Redesigning a minibinder against a Spongiactinospora anti-sigma factor antagonist

The target, an anti-sigma factor antagonist from Spongiactinospora: MDDDTLTIATATRHGVLVVRPAGRLVWNTAGIWHSWLETLPQDRLDGPVLIDLAELAFLDATGVSCLINAHRHLRRPGAAVAFARPGARVTRWLQVTGLLALLPVFDTTEAALRSLLRPMVTP

The starting binder, 94 residues long: KLTEEQYKFFAKIFGSAFYTFAEFVKDKLAKDDPEKRRKIEKLTKEYAKKFLPKFLENLKRKVKTEEDLKKFFDEEGQKIFKEFIKKLLKEVKK

Structure prediction before any mutation:
Amino acid sequence: MDDDTLTIATATRHGVLVVRPAGRLVWNTAGIWHSWLETLPQDRLDGPVLIDLAELAFLDATGVSCLINAHRHLRRPGAAVAFARPGARVTRWLQVTGLLALLPVFDTTEAALRSLLRPMVTP
Amino acid sequence: KLTEEQYKFFAKIFGSAFYTFAEFVKDKLAKDDPEKRRKIEKLTKEYAKKFLPKFLENLKRKVKTEEDLKKFFDEEGQKIFKEFIKKLLKEVKK
């Protein structure tokens, strides 16, 4: 049961750091997320990051702030963040708030990876 | 039993989400528009002034256990924050 917990798995695909939170990203698990981010070497945060939401069961206002801060914090030149595979509950949360249109969210990891691996702005 | 400091901490956590979202909207929708950035800041401050004291009051009144706290954030907290998001985005888009 993951009702009151958050775990974070990582992998590397095609040079992209893939981060997969599982469970609830909420008021009482946000500390786990922040602590985990502080353990990452800076050079992993200087490249593209995919946040895979497939196992994220629930998100509250604090959890949304965590995702927004990751997106803002990692949007330096040469860095990019994308989100993939939100479940139905998370998708609805993002839809009804209008955030789905403002965050780079993709249905598949392949689409997110293509977005992250494309050259930055060109002509 | 929850302490006064714990109630204030939870209210602070809730309140920070308002400002985090406001900064995001300013960066996404008003990056080069000083007038719109000021409007977003004003609306955010107005919402925070209106709702955070009530949120703290309601938190102290309704929440005695950790299970109460989880329920409060999942229900009342979510409703208030979602309404703020919708209002702010609507005002920014006109």

The site on the target combines a largely hydrophobic helical surface (A61, V64, I68, W93, V96, T97, L99, L102) with loops carrying W27, F58 and the acidic D4 and D60. The binder meets it with helix 1, including F10, F21 and F24, and helix 3, from L69 to L89. All structures and binding outcomes here are computed predictions, not measurements. Each variant is made from and compared with the parent sequence, meaning the best design so far.

With D74N+Q78F, both in helix 3, predicted binding drops. In the parent sequence, D74 forms a salt bridge with target R24, and Q78 hydrogen bonds to target W93 and the L59 backbone. Removing that charge and that amide may be the cost, but the variant cannot be placed reliably enough to check. Neither change is kept.

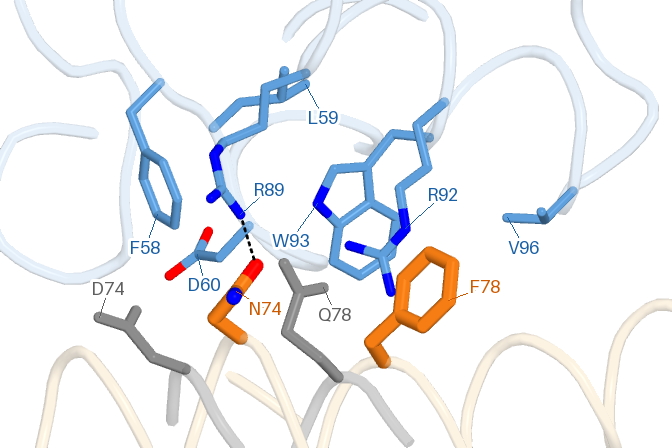
D74N+Q78F near target F58, D60 and W93, with old side chains in gray, new ones in orange and target residues in blue. The close-ups each come from a single predicted structure, whose polar contacts are dashed; the text goes by what most predictions agree on, which may be fewer bonds.

For K28L+L89Y, the prediction is that binding holds. Binder position 28, in helix 1, trades a hydrogen bond to the target L102 backbone for packing against that residue, while Y89 in helix 3 gains a bond to the target T97 backbone. Gains and losses may cancel, and the parent sequence stays.

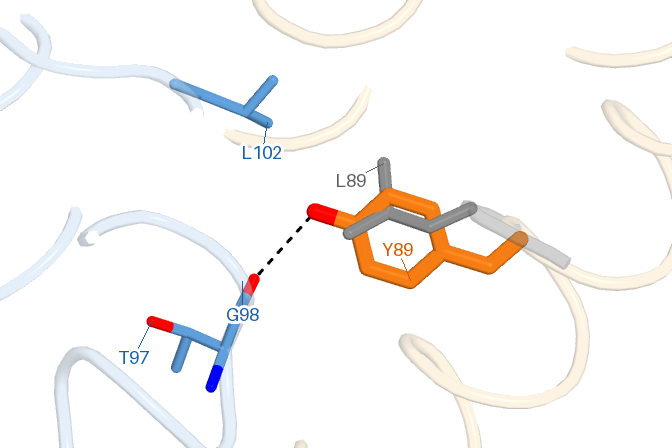
L89Y beside target T97, G98 and L102.

It would seem that E23T+K82I leaves modelled affinity about where it was. Binder position 23, in helix 1, only grazes target R72 either way. In helix 3, I82 still lies against target W93 and swaps T97 for V96, so isoleucine seems to do much what the lysine's carbon chain did. The pair is set aside.

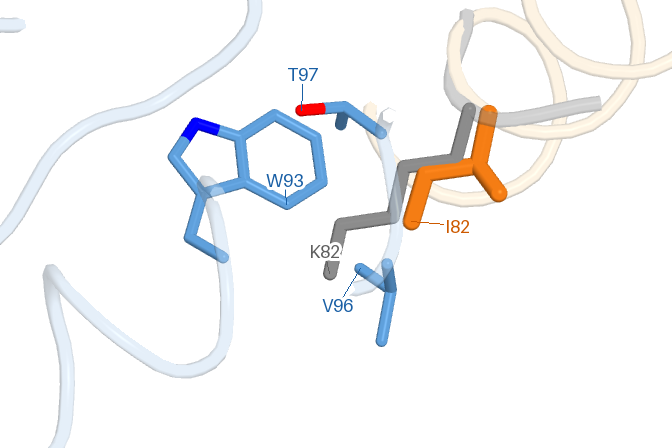
K82I with target W93, V96 and T97.

Modelling suggests that with D74F+F81L the binder gains a great deal of affinity. D74 paired with target R24 but also sat near the like charge of target D60. F74 covers target F58 and W93, and its backbone hydrogen bonds to W93. The smaller L81 keeps target W93 but lets go of A61 and V64. Replacing an acid with a ring beside two aromatics plausibly helps, though the whole binder shifts and neither change is isolated. This becomes the parent sequence.

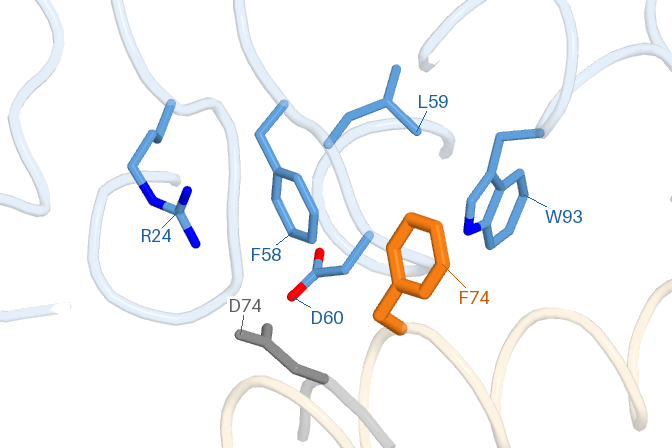
D74F among target R24, F58, D60 and W93.

Try E23K+F74W, and predicted binding falls sharply. Binder E23 only skims target R72, whereas F74 fits against target F58 and W93, so the bulkier tryptophan is my first suspect. With no dependable bound structure, that remains a guess. The variant is dropped.

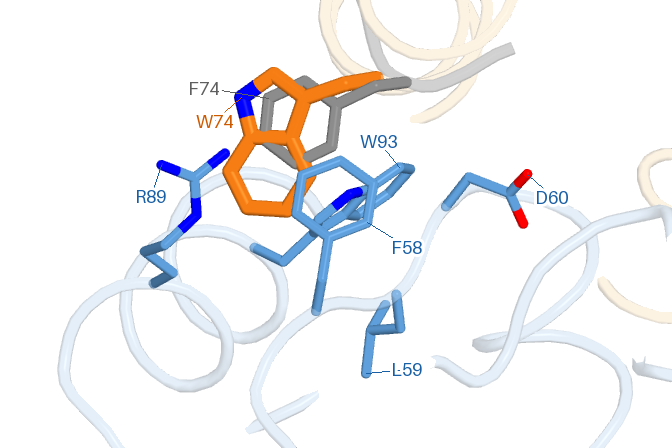
F74W near target F58, D60, R89 and W93.

In the case of F14V+K82H, computed binding is much worse. F14 in helix 1 rested on target A61, and the shorter valine finds no lasting contact. H82 keeps target V96 and adds a hydrogen bond to its backbone, but binder F74 loses its bond to target W93. The losses may outweigh the new bond, and the parent sequence stands.

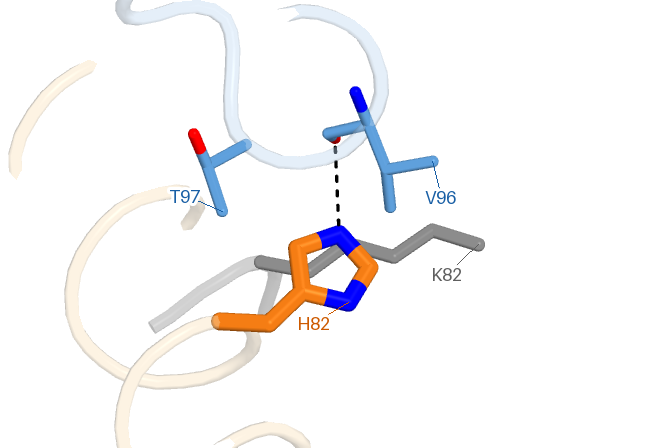
K82H next to target V96 and T97.

K70H+L81D appears to leave predicted affinity far lower. In helix 3, H70 gives up the salt bridge to target D4 and lies on target V26 and W27 instead. Binder position 81 moves from target W93 to T97. A carboxylate is costly to strip of water on such a hydrophobic patch, which makes D81 the likelier culprit. Both changes are discarded.

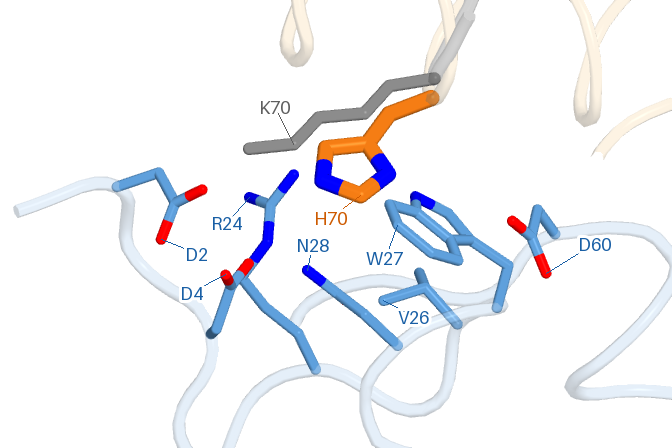
K70H with target D4, V26 and W27.

The model has K70T+F73N gaining affinity. T70 also forfeits the salt bridge to target D4, but it nestles against target V26 and F58 and hydrogen bonds to W27. A turn along helix 3, F73 leaned on target W27 and D60, whereas N73 bonds to the target backbone at A61 and T62 and to the T62 side chain. Small polar groups seem well matched to these partners. Both changes carry forward.

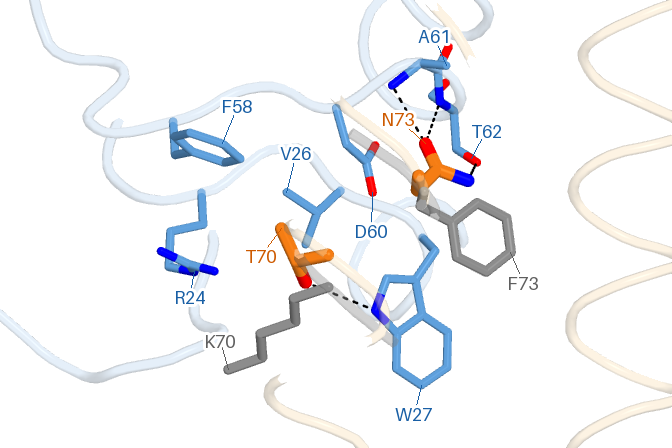
K70T+F73N among target V26, W27, F58, D60, A61 and T62.

With L69V+F74D, binding drops steeply, per the model. V69 still touches target W27, as the leucine did. D74 forms a salt bridge with target R89, but the ring's packing on target F58, D60 and W93 is gone, along with the backbone bond to W93. In this setting the salt bridge may not cover those losses, although the shorter V69 could contribute. The parent sequence is unchanged.

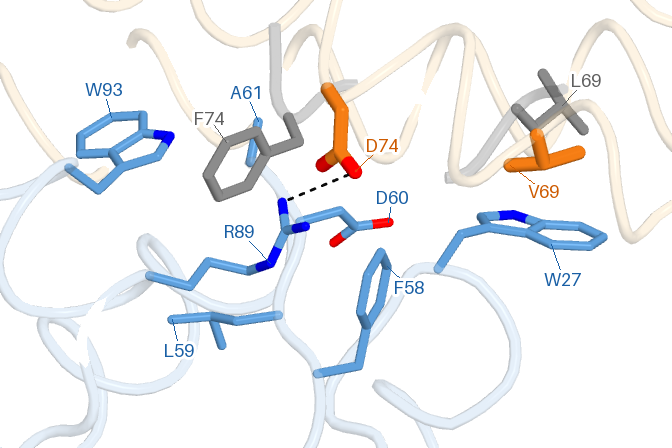
L69V+F74D near target W27, F58, R89 and W93.

For F74S+L81F, the predicted result is much weaker binding. Of the ring's target partners, S74 retains only F58. F81 reaches target A61, V64 and W93, but the binder shifts and its F21 loses target A61, V64 and S65. Serine may be too small to hold both target aromatics, and the pair is not kept.

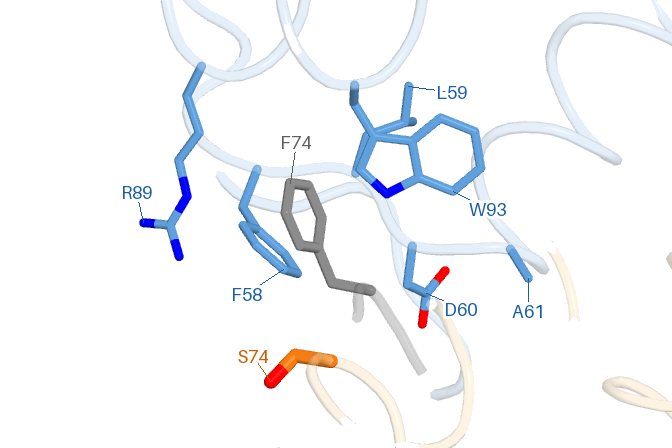
F74S with target F58, D60 and W93.

It would seem that L81F+I85F leaves modelled affinity higher. F81 keeps the leucine's contacts with target W93 and T97 and adds A61. One turn further along helix 3, F85 exchanges target L99 for T97, G98 and L102. The two rings probably fill this surface more fully, even though binder F21 gives up some packing. This is the new parent sequence.

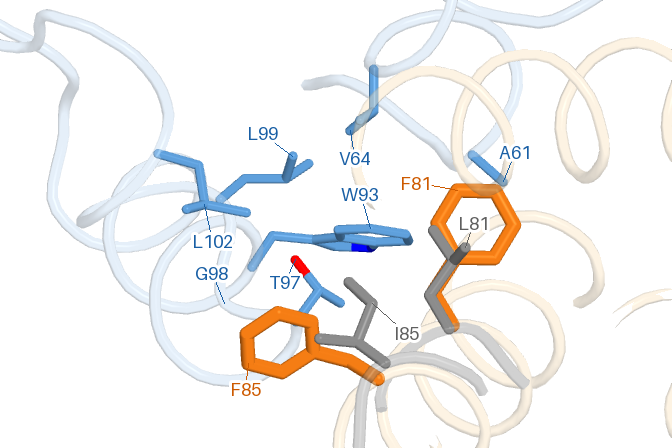
L81F+I85F against target A61, W93, T97, G98 and L102.

Modelling suggests that with T70H+N73F the binder roughly retains its affinity. H70 keeps a hydrogen bond to target W27 and adds one to D4. F73 replaces hydrogen bonds to target D60 and T62 with packing on W27, D60 and T62. This region apparently accepts either combination, and the parent sequence keeps T70 and N73.

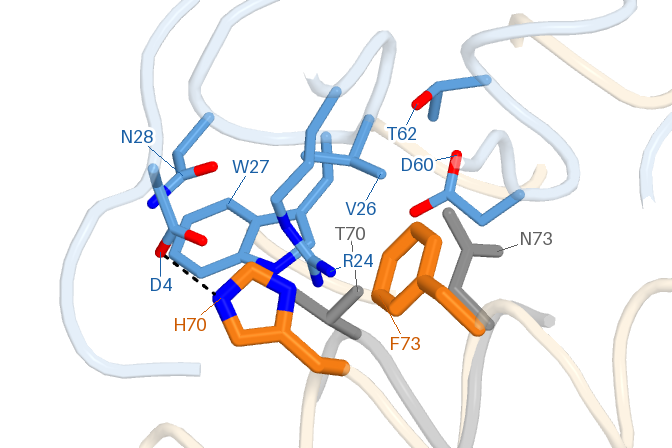
T70H+N73F beside target D4, W27, D60 and T62.

Try F24L+Q78M, and predicted binding holds steady. In helix 1, L24 keeps target I68 and L103 but no longer reaches L99 or L102. M78 sits on target W93 and V96 just as the glutamine did. A smaller hydrophobe seems adequate at binder position 24, at least in this pairing, but neither change is adopted.

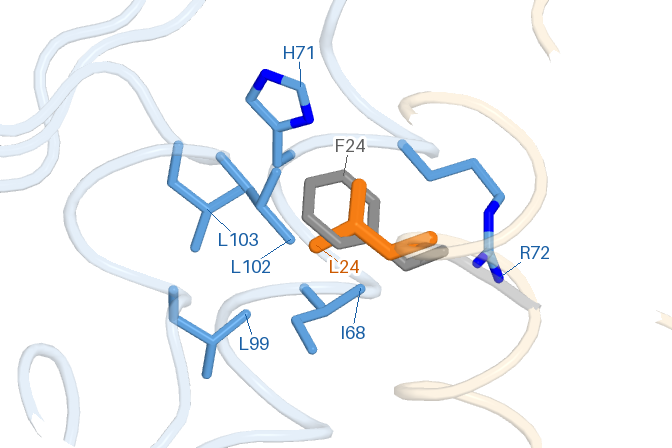
F24L with target I68, L99, L102 and L103.

As for F74Y+K82R, computed binding is about the same. Y74 reproduces the phenylalanine's contacts with target F58, D60, R89 and W93, and R82 rests on target V96 like the lysine. Both changes are conservative, which probably explains the result. The parent sequence stays.

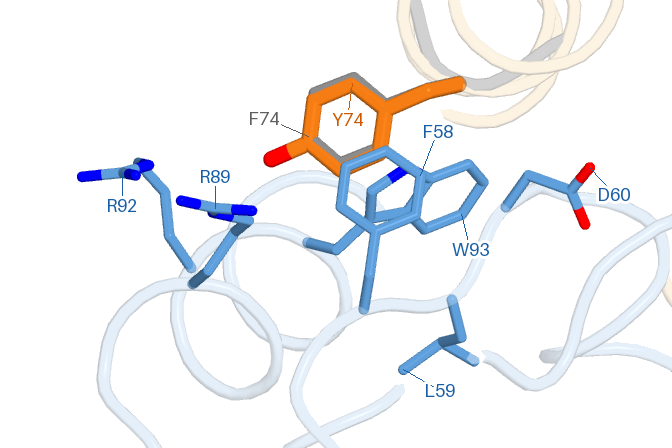
F74Y among target F58, D60, R89 and W93.

K28E+F85Y appears to leave predicted affinity near where it was. E28 removes a like-charge approach to target R75 and still touches L102, while Y85 covers target T97, G98 and L102 as before. Neither the repulsion nor the added hydroxyl seems to matter much, and the pair is not carried forward.

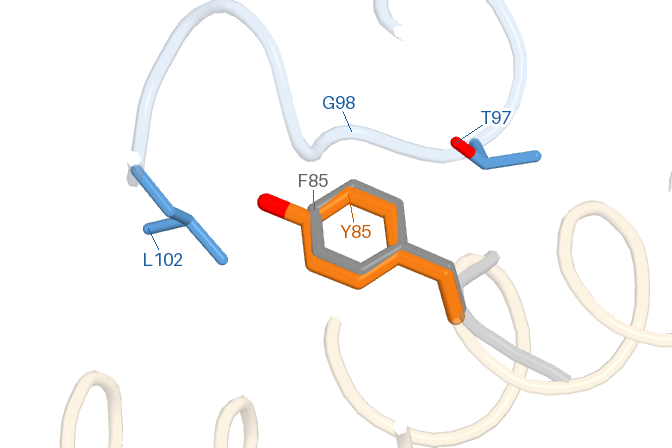
F85Y next to target T97, G98 and L102.

The model has L2F+F74D gaining affinity. Binder position 2, in a loop, has no persistent target contact before or after. D74 again forms a salt bridge with target R89, but this time it also stays against target F58 and D60 and hydrogen bonds to W93. The same F74D fared far worse alongside L69V, before F81 and F85 were in place, so the surrounding residues may decide how well the aspartate sits. An effect of F2 is possible, though the contacts offer no explanation for one. Both changes are kept.

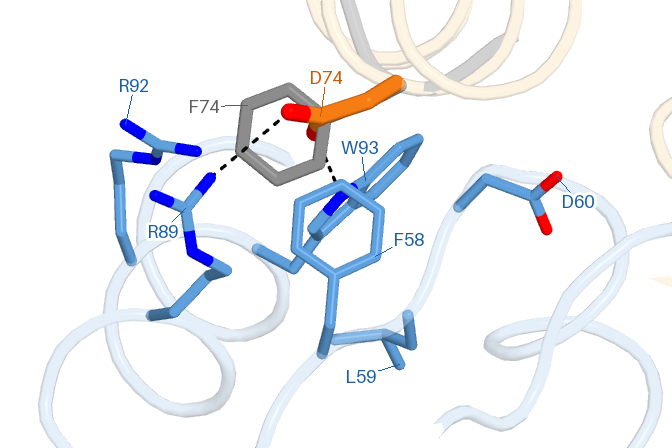
F74D with target F58, D60, R89 and W93.

That variant is the best overall: KFTEEQYKFFAKIFGSAFYTFAEFVKDKLAKDDPEKRRKIEKLTKEYAKKFLPKFLENLKRKVKTEEDLTKFNDEEGQKIFKEFFKKLLKEVKK

It is predicted to bind far better than the starting design, with a confidently modelled interface. The net difference is L2F+K70T+F73N+I85F, since binder positions 74 and 81 have returned to their original residues. D74, however, now pairs with target R89 instead of R24.

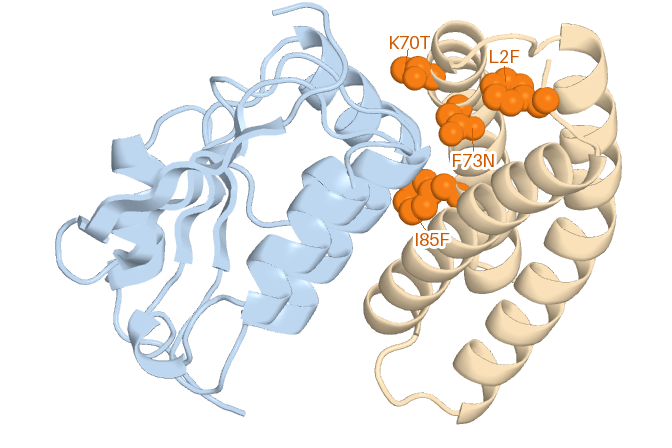
The final complex, with the target in pale blue, the binder in pale orange and side chains that differ from the start as orange spheres.

Against this target, the predictions favor hydrophobic cover of the helical surface. Helix 1 supplies F14 on target A61, with F21 and F24 around target I68 and L99. Helix 3 supplies F81 on target A61, W93 and T97, and an aromatic ring at 85 on target T97 and G98. At the loops, they favor binder F10 and L69 against target W27, plus the small hydrogen-bonding pair T70 and N73, although histidine with phenylalanine does about as well. Binder position 74 does best when it engages both target F58 and W93, whether as phenylalanine, tyrosine or, in the final setting, an aspartate that also reaches target R89.

The predictions disfavor variants with serine, tryptophan or asparagine at binder position 74, valine at 14 or 69, phenylalanine at 78, or an acid at 81. Each came with a second change, so treat these as cautions, and recheck a substitution whenever its neighbours change.